# A minibinder against an HTH MerR-type domain

The binder covers a surface of the target, an HTH MerR-type domain-containing protein, made of short helices and neighbouring loops. A tryptophan and several aliphatic residues lie on one side, flanked by arginines and a histidine, and the surface continues across a glycine-containing turn onto another helix. The binder is a helical miniprotein of 65 residues.

Target sequence: MERMTVMQTTAAATEKAHEEAREGIHEEGPNRTDLCSAPPRRHPRPDGQDRYTISEVVAFTGLSAHTLRWYERIGLMSHIDRSHTGQRRYTNRDLDWLDLVGKLRLTGMPVADMVRYAELVREGDGTFAERRELLETTRQDVLERIAELQDTLAVLDRKISFYGDAGRAHASHDASHQTSHDASHEGERTR

Starting binder sequence: MSLRERFRRLTDDELVDLMDEAYAAGDNRSLREALDVSDEQFRERLEAGEADGNPEFVAMFLARR

The two are predicted to dock like this:
């Protein structure tokens, strides 16, 4: 814990900026929770009128019907109610769940871990600690990916700066050897 | 032949069987690829106008792009 903090402080000399940046990152977690609840309603139908066939869900989510049935079979989806004609009847809560599953897939969470998470949710409020542990593991994996991307971004920034400096040096050099002959003629024949 | 190329040649039923096998084996790479192929092929059918379902929802999906 302390060694990681020391590594970050050696990257920048200004402790005020580091402290404020760390405080902002720390507070970002609670603000992220608020952001998850902030977006306007994205459901096609309001609560209380939310009945969707599997064909409607596939069209809305972009998931295939085979994937949705497979999710139910492996326990990633809760049991889906059936209409009086035997057709699956999805709800707005199911759409919200699928949205979360989609995000978890993007993080690289294994499907077996998502199924375990779904099982813990179905077991009720006694499982919050284990749910938290699963999500904290995924959170750490995401943070590692972000750090790798930030390191790559630093490499890109150095290369972009180098080519900017090399370009200015080249333009300066060309100005001392420039003749106006060829450039002036091509510029004047533009259509 | 890459996993993606092999998986795109499968029927829907064969792809689901593969998902079952990969899940049981803990083969996360094959499973992720199979799920991605399944979603991609469905999107292609939607874009081609071959999807069954509520036209309003299909239009909403396509318009989000």
């Amino acid at each position: 814990m302390e060694r990681m903090t020391v590594m970050q402080t050696t990257a920048a000399a200004t402790e005020k900026a580091h402290e404020e940046a760390r405080e902002g990152i720390h507070e970002e977690g609670p603000n992220r929770t608020d952001l998850c609840s902030a977006p306007p309603r994205r459901h096609p139908r309001p609560d209380g009128q939310d009945r969707y066939t599997i064909s409607e869900v596939v069209a809305f989510t972009g998931l295939s019907a085979h994937t949705l049935r497979w999710y139910e079979r492996i326990g990633l989806m809760s049991h889906i109610d059936r209409s009086h004609t035997g057709q699956r009847r999805y709800t707005n809560r199911d759409l919200d769940w699928l949205d979360l599953v989609g995000k978890l897939r993007l993080t690289g969470m294994p499907v077996a871990d998502m199924v375990r998470y779904a099982e813990l949710v179905r077991e009720g409020d006694g499982t919050f600690a284990e749910r938290r542990e699963l999500l904290e593991t995924t959170r750490q994996d995401v943070l590692e990916r972000i750090a790798e991307l930030q390191d790559t971004l630093a490499v890109l920034d150095r290369k972009i700066s180098f080519y900017g400096d090399a370009g200015r040096a080249h333009a300066s050099h060309d100005a001392s050897h420039q003749t106006s002959h060829d450039a002036s003629h091509e510029g004047e024949r533009t259509r | 032949m890459s996993l993606r190329e092999r998986f795109r040649r499968l029927t829907d039923d064969e792809l689901v069987d593969l998902m079952d096998e990969a899940y049981a084996a803990g083969d996360n790479r094959s499973l992720r690829e199979a799920l991605d192929v399944s979603d991609e092929q469905f999107r292609e059918r939607l874009e081609a106008g071959e999807a069954d379902g509520n036209p309003e929802f299909v239009a909403m999906f396509l318009a989000r792009r």

Every structure and effect reported here comes from computational prediction rather than measurement. Each variant is made from, and compared with, the best design so far, called the reference.

## The rim of the interface

With asparagine 28 mutated to leucine, the binder may well bind the target far less avidly, according to the prediction. Asn28, in binder helix 3, rests against target Pro110, whereas leucine only grazes it. A compact polar side chain may suit this edge better, though so small a contact change hardly explains so large a loss. The starting design remains the reference.

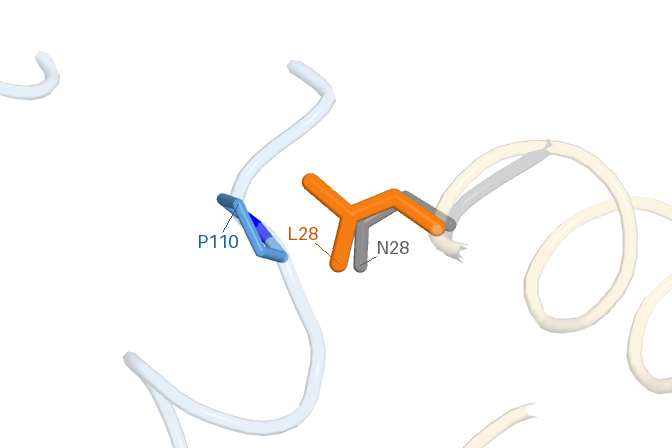
Asparagine 28 to leucine beside target Pro110, with the old side chain gray, the new one orange and the target blue. In every panel, a dashed line is a polar contact in that particular model; some don't hold up in repeat predictions, and the text doesn't count them.

Mutating methionine 60 to phenylalanine together with phenylalanine 61 to tyrosine is predicted to weaken binding greatly. In binder helix 4, Met60 brushes target Pro44 and Phe60, while binder Phe61 lies against target Ala59 and Gly62. The variant cannot be placed reliably on the target. The added bulk may fit poorly, but this pair alone does not show which mutation is responsible, and both are dropped.

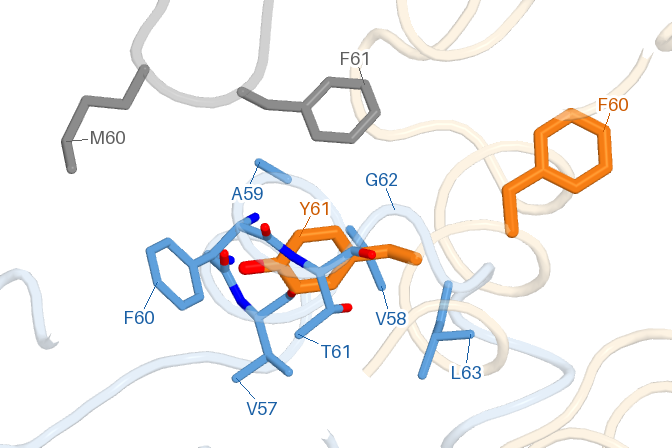
Methionine 60 to phenylalanine and phenylalanine 61 to tyrosine, overlaid on the reference pose near target Glu56 through Leu63.

The next change is aspartate 12 to methionine, and the predicted hold on the target is much looser. Asp12, in binder helix 2, lies against target His66 and hydrogen bonds to it. With methionine, no dependable binding arrangement emerges. A short, acidic side chain plausibly suits this spot better than a long, nonpolar one, and Asp12 stays.

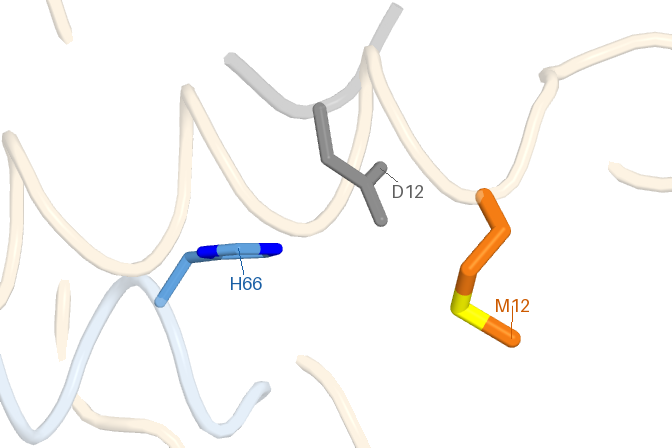
Aspartate 12 to methionine, overlaid on the reference pose beside target His66.

If you mutate arginine 32 to histidine, predicted binding goes up. Arg32, in binder helix 3, only skims target Arg105 and Gly108. Histidine settles against both and hydrogen bonds to the backbone of target Met109, while binder Asn28 gains a hydrogen bond to the backbone of target Val111. The small polar ring probably fits this loop better, and may also ease charge repulsion with target Arg105. This variant becomes the reference.

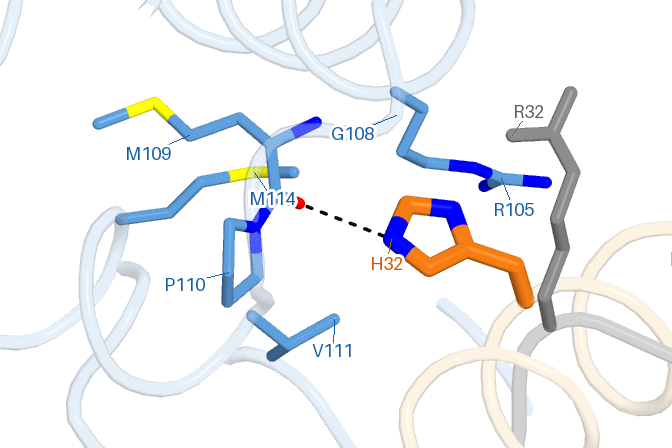
Arginine 32 to histidine, with target Arg105, Gly108 through Val111, and Met114.

## Target Trp70 and the Gly62 turn

With leucine 31 mutated to phenylalanine and phenylalanine 42 to tyrosine, the binder is expected to bind about as before. Both sit in binder helix 3. Phe31 touches target Trp70 and Val111 as leucine does, and Tyr42 adds a hydrogen bond to the backbone of target Ala59. Elsewhere, binder Leu46 reaches target Ala59, but binder Asp20 loses its hydrogen bond to target Trp70. Gains and losses may cancel, and neither mutation is kept.

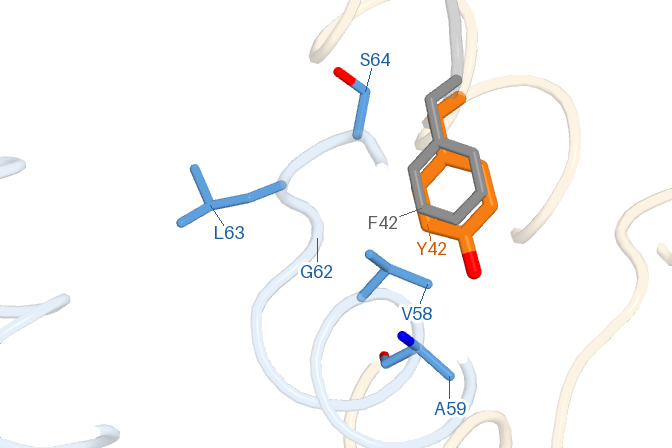
Phenylalanine 42 to tyrosine, with target Val58, Ala59 and Gly62 through Ser64.

Methionine 19 to isoleucine weakens predicted binding. Either side chain reaches target Trp70 from binder helix 2, but in the variant binder Asp12 loses contact with target His66 altogether. Isoleucine branches close to the backbone and is less adaptable than methionine, so it may shift how the helix sits. The reference keeps Met19.

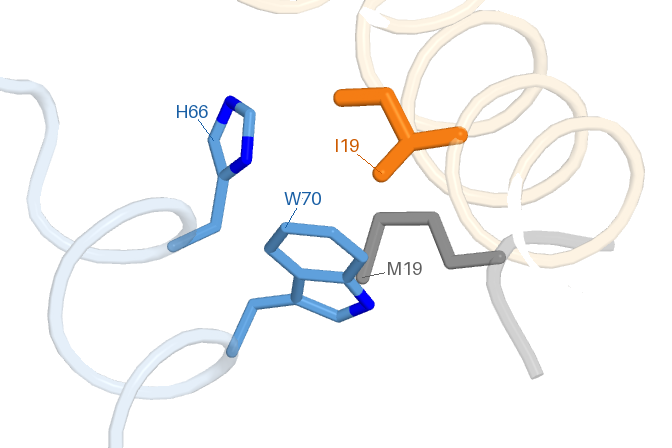
Methionine 19 to isoleucine, with target His66 and Trp70.

When the change is aspartate 20 to tyrosine, the modelled hold on the target is looser. Asp20, in binder helix 2, hydrogen bonds to target Trp70 and forms a salt bridge with target Arg73. Tyrosine merely leans on both, and binder Asn28 loses its bond to the backbone of target Val111. Aromatic contact seems a poor substitute for the charge pairing, and Asp20 stays.

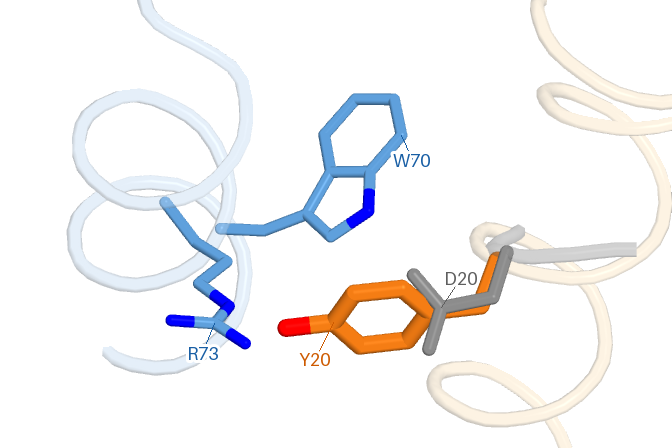
Aspartate 20 to tyrosine, with target Trp70 and Arg73.

If you mutate tyrosine 23 to arginine and histidine 32 to glutamine, computed binding goes down sharply. Tyr23, in binder helix 2, covers target Trp70, Ile74, Val111 and Ala112, while binder His32 engages the target loop around Met109. The variant's position on the target is uncertain. Putting a charge on a nonpolar patch could be costly, as could losing the histidine ring, and the two effects cannot be separated. Neither mutation is carried forward.

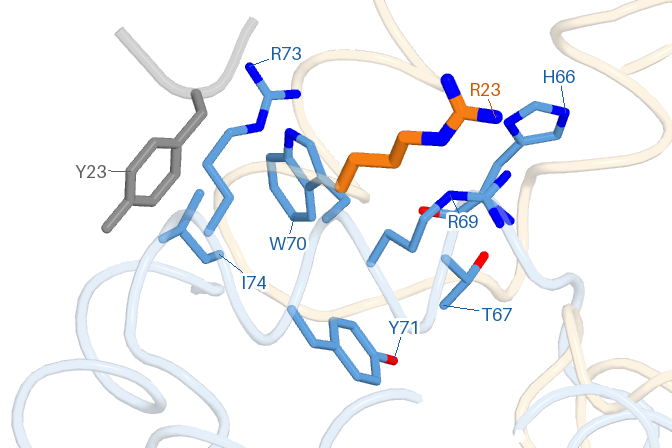
Tyrosine 23 to arginine, overlaid on the reference pose near target residues including Trp70, Arg73 and Ile74.

With phenylalanine 42 mutated to histidine, the binder is predicted to bind much as before. The new ring keeps the contacts with target Val58, Gly62, Leu63 and Ser64, and hydrogen bonds to the target backbone at Val58 and Leu63. Binder Asp12 and Asn28, however, lose their hydrogen bonds to the target. The site appears to accept rings of differing polarity, and the reference is unchanged.

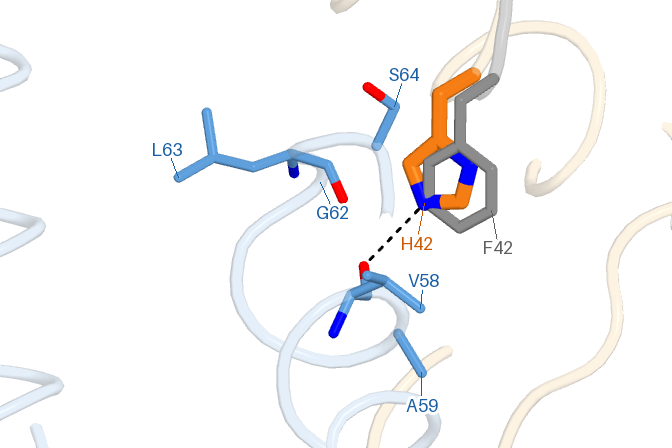
Phenylalanine 42 to histidine, with target Val58, Ala59 and Gly62 through Ser64.

Phenylalanine 61 to tyrosine, on its own, has essentially no effect on predicted binding. Either ring rests on target Gly62, and the hydroxyl finds no partner. Binder Asp12 loses its hydrogen bond to target His66 at no evident cost. This casts suspicion on methionine 60 to phenylalanine in the earlier pair, although that mutation is not tested alone and the reference has since changed. The binder keeps Phe61.

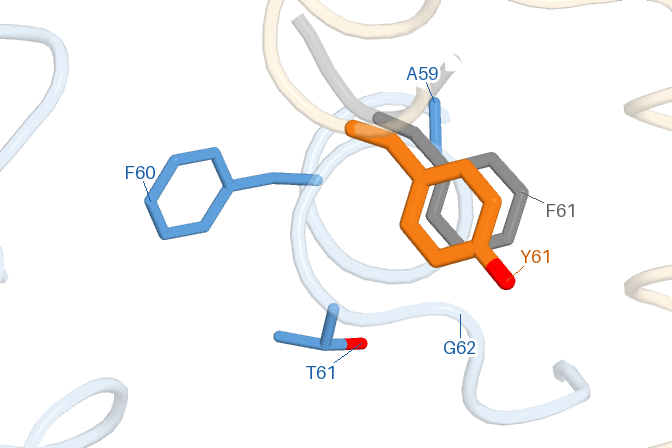
Phenylalanine 61 to tyrosine, with target Ala59 through Gly62.

## Binder helix 3 and the following loop

Here the change is histidine 32 to tyrosine, and the computed hold on the target is far looser. Histidine fits against target Arg105 and Gly108 and bonds to the backbone of target Met109, whereas the tyrosine variant has no trustworthy placement. The longer ring may be too large for the site or unable to reproduce that bond. His32 stays.

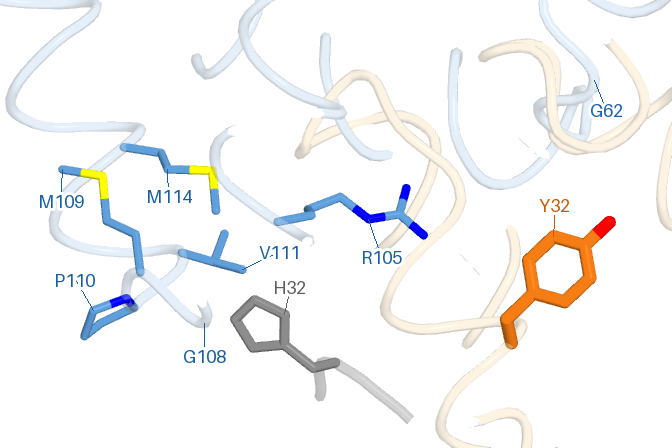
Histidine 32 to tyrosine, overlaid on the reference pose near target Arg105 and Gly108 through Val111.

If you mutate asparagine 54 to valine, predicted binding goes down. Asn54, in the binder loop before helix 4, touches and hydrogen bonds to target Glu56, while valine makes no lasting contact. Binder Tyr23 gains target Val115, but binder Asn28, Asp39 and Phe42 each give up some contact. The cost may come from the missing polar interaction or from a change in the loop's shape. The mutation is dropped.

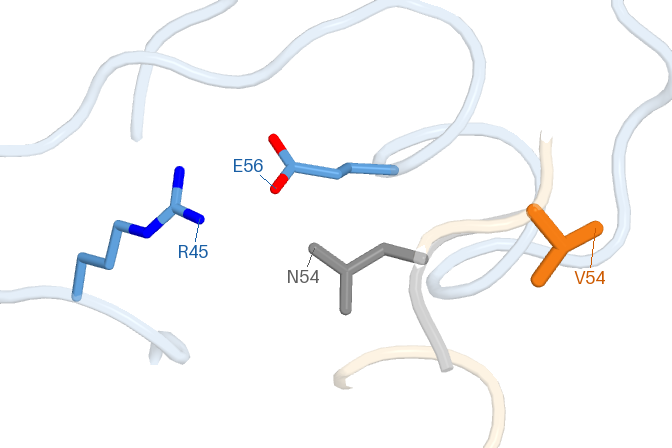
Asparagine 54 to valine, with target Arg45 and Glu56.

With leucine 35 mutated to tyrosine and phenylalanine 42 to glycine, the binder is expected to bind far less avidly. Leu35 touches target Trp70, and tyrosine extends that reach to target Tyr71, Arg105 and Val111. Glycine, lacking a side chain, scarcely meets target Gly62, and binder Asp39 loses contact with target Leu63 and the Ser64 backbone. Removal of the ring is a plausible cause, but crowding by Tyr35 is not excluded. Neither is kept.

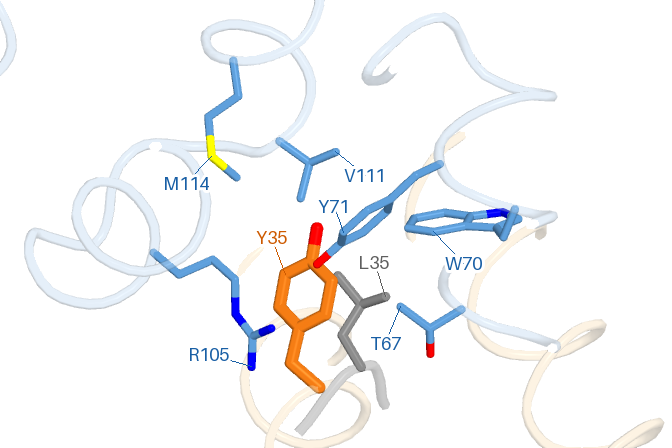
Leucine 35 to tyrosine, with target residues including Trp70, Tyr71, Arg105 and Val111.

Aspartate 39 to proline, combined with arginine 64 to histidine, greatly weakens modelled binding. Asp39, in binder helix 3, touches target Leu63, hydrogen bonds to target Ser64 and Thr67, and pairs with target Arg105. Arg64, in binder helix 4, bonds to the backbone of target Phe60. No reliable complex emerges for the variant. Proline removes the carboxylate and may distort the helix, though either mutation could contribute. Both are dropped.

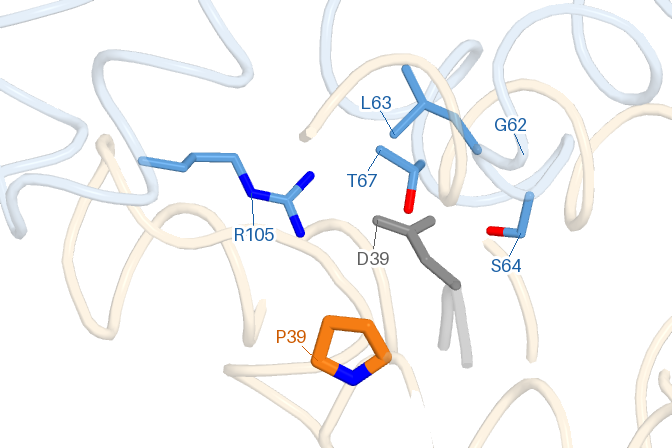
Aspartate 39 to proline, overlaid on the reference pose near target Gly62 through Ser64, Thr67 and Arg105.

When the change is aspartate 39 to serine, the predicted hold is looser. Serine only brushes target Gly62 and Leu63, giving up the hydrogen bonds to target Ser64 and Thr67 and the salt bridge to target Arg105. Binder Asp12, His32 and Phe42 also lose contacts. Polarity alone seems insufficient without the reach and charge of aspartate, which stays.

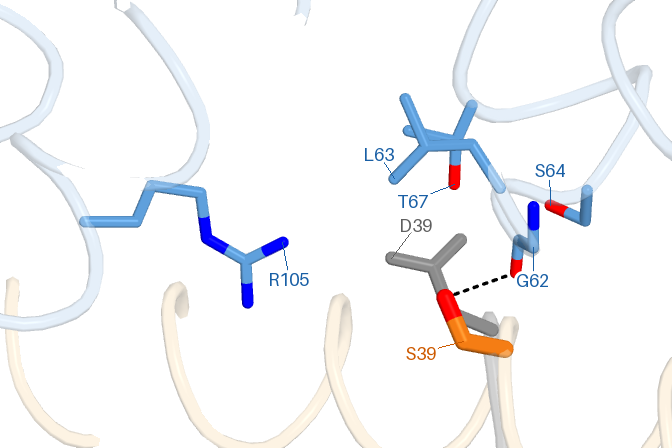
Aspartate 39 to serine, with target Gly62 through Ser64, Thr67 and Arg105.

If you mutate serine 38 to isoleucine and glycine 53 to leucine, predicted binding goes up. In binder helix 3, position 38 trades a hydrogen bond to target Ser64 for contact with target His66. In the binder loop, Gly53 hardly reaches target Ser55, whereas leucine covers target Ser55, Val58 and Ala59. The added nonpolar contact may outweigh the hydrogen bonds lost by binder Asp12, Asn28 and Asn54, though neither mutation can be credited alone. Both enter the new reference.

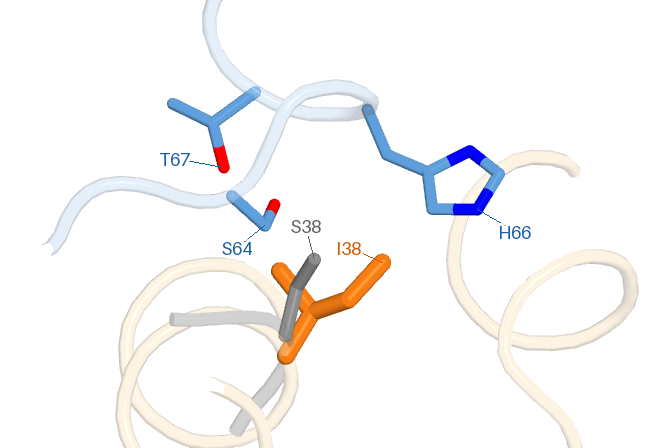
Serine 38 to isoleucine, with target Ser64, His66 and Thr67.

## Contacts at target Gly62, His66 and Arg105

With phenylalanine 61 mutated to tyrosine in this reference, the binder is predicted to bind about as avidly as before. Phe61 now lies against target Phe60, Thr61 and Gly62, and tyrosine keeps only Thr61 and Gly62. Binder Phe57 gains contact with target Arg45, while the backbone of binder Leu35 loses a hydrogen bond to target Arg105. Again the hydroxyl seems to offer no advantage, and Phe61 stays.

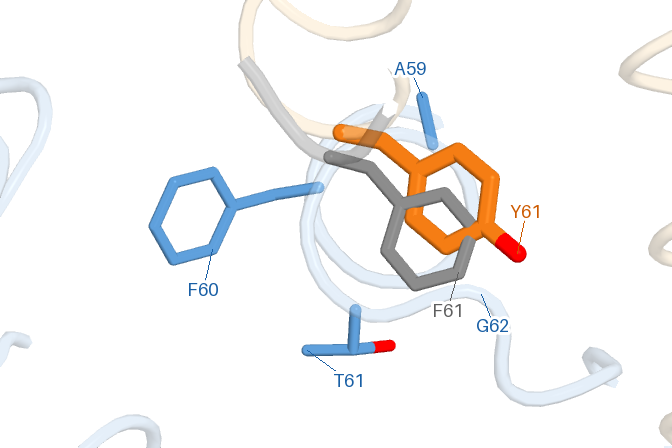
Phenylalanine 61 to tyrosine, beside target Ala59, Phe60, Thr61 and Gly62.

Aspartate 12 to phenylalanine, together with aspartate 36 to glutamine, severely weakens computed binding. In the reference, binder Asp12 rests on target His66, and Asp36, in binder helix 3, forms a salt bridge with target Arg105. How the variant would sit on the target is unclear. Glutamine cannot keep the charge pairing, and phenylalanine recalls the earlier methionine at position 12, so either could be responsible. Neither is carried forward.

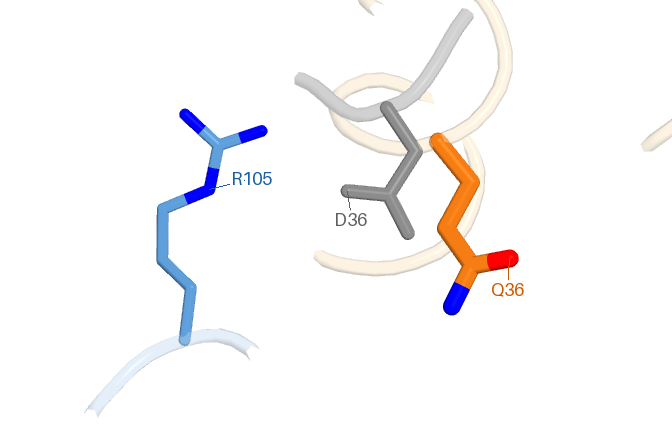
Aspartate 36 to glutamine, overlaid on the reference pose beside target Arg105.

## The whole interface

The best design carries arginine 32 to histidine, serine 38 to isoleucine and glycine 53 to leucine. It is predicted to bind far better than the starting design, and its interface is modelled with confidence.

Final binder sequence: MSLRERFRRLTDDELVDLMDEAYAAGDNRSLHEALDVIDEQFRERLEAGEADLNPEFVAMFLARR

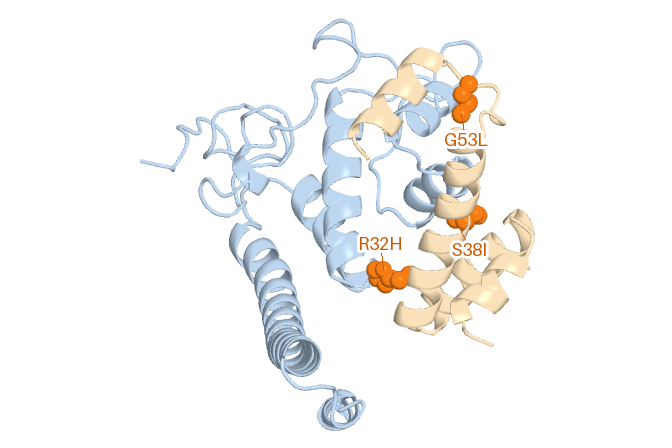
The final complex, with the target pale blue, the binder pale orange and the side chains that differ from the start as orange spheres.

The predictions favor a binder that covers target Trp70 and its neighbours with largely nonpolar side chains, here Met19, Tyr23, Leu31 and Leu35. They also favor acids facing the target's arginines: binder Asp20 for Arg73, and binder Asp39, perhaps with Asp36, for Arg105. Histidine is the best residue tried at binder position 32. Position 42 appears to need a ring, though not a particular one, and position 61 accepts phenylalanine or tyrosine. Aliphatic side chains at binder positions 38 and 53 help as a pair.

The predictions argue against replacing the binder's small polar residues Asp12, Asn28 and Asn54 with nonpolar ones, even though their individual hydrogen bonds seem dispensable. They also disfavor isoleucine at binder position 19, a larger ring at 32, and loss of the negative charge at 20 or 39.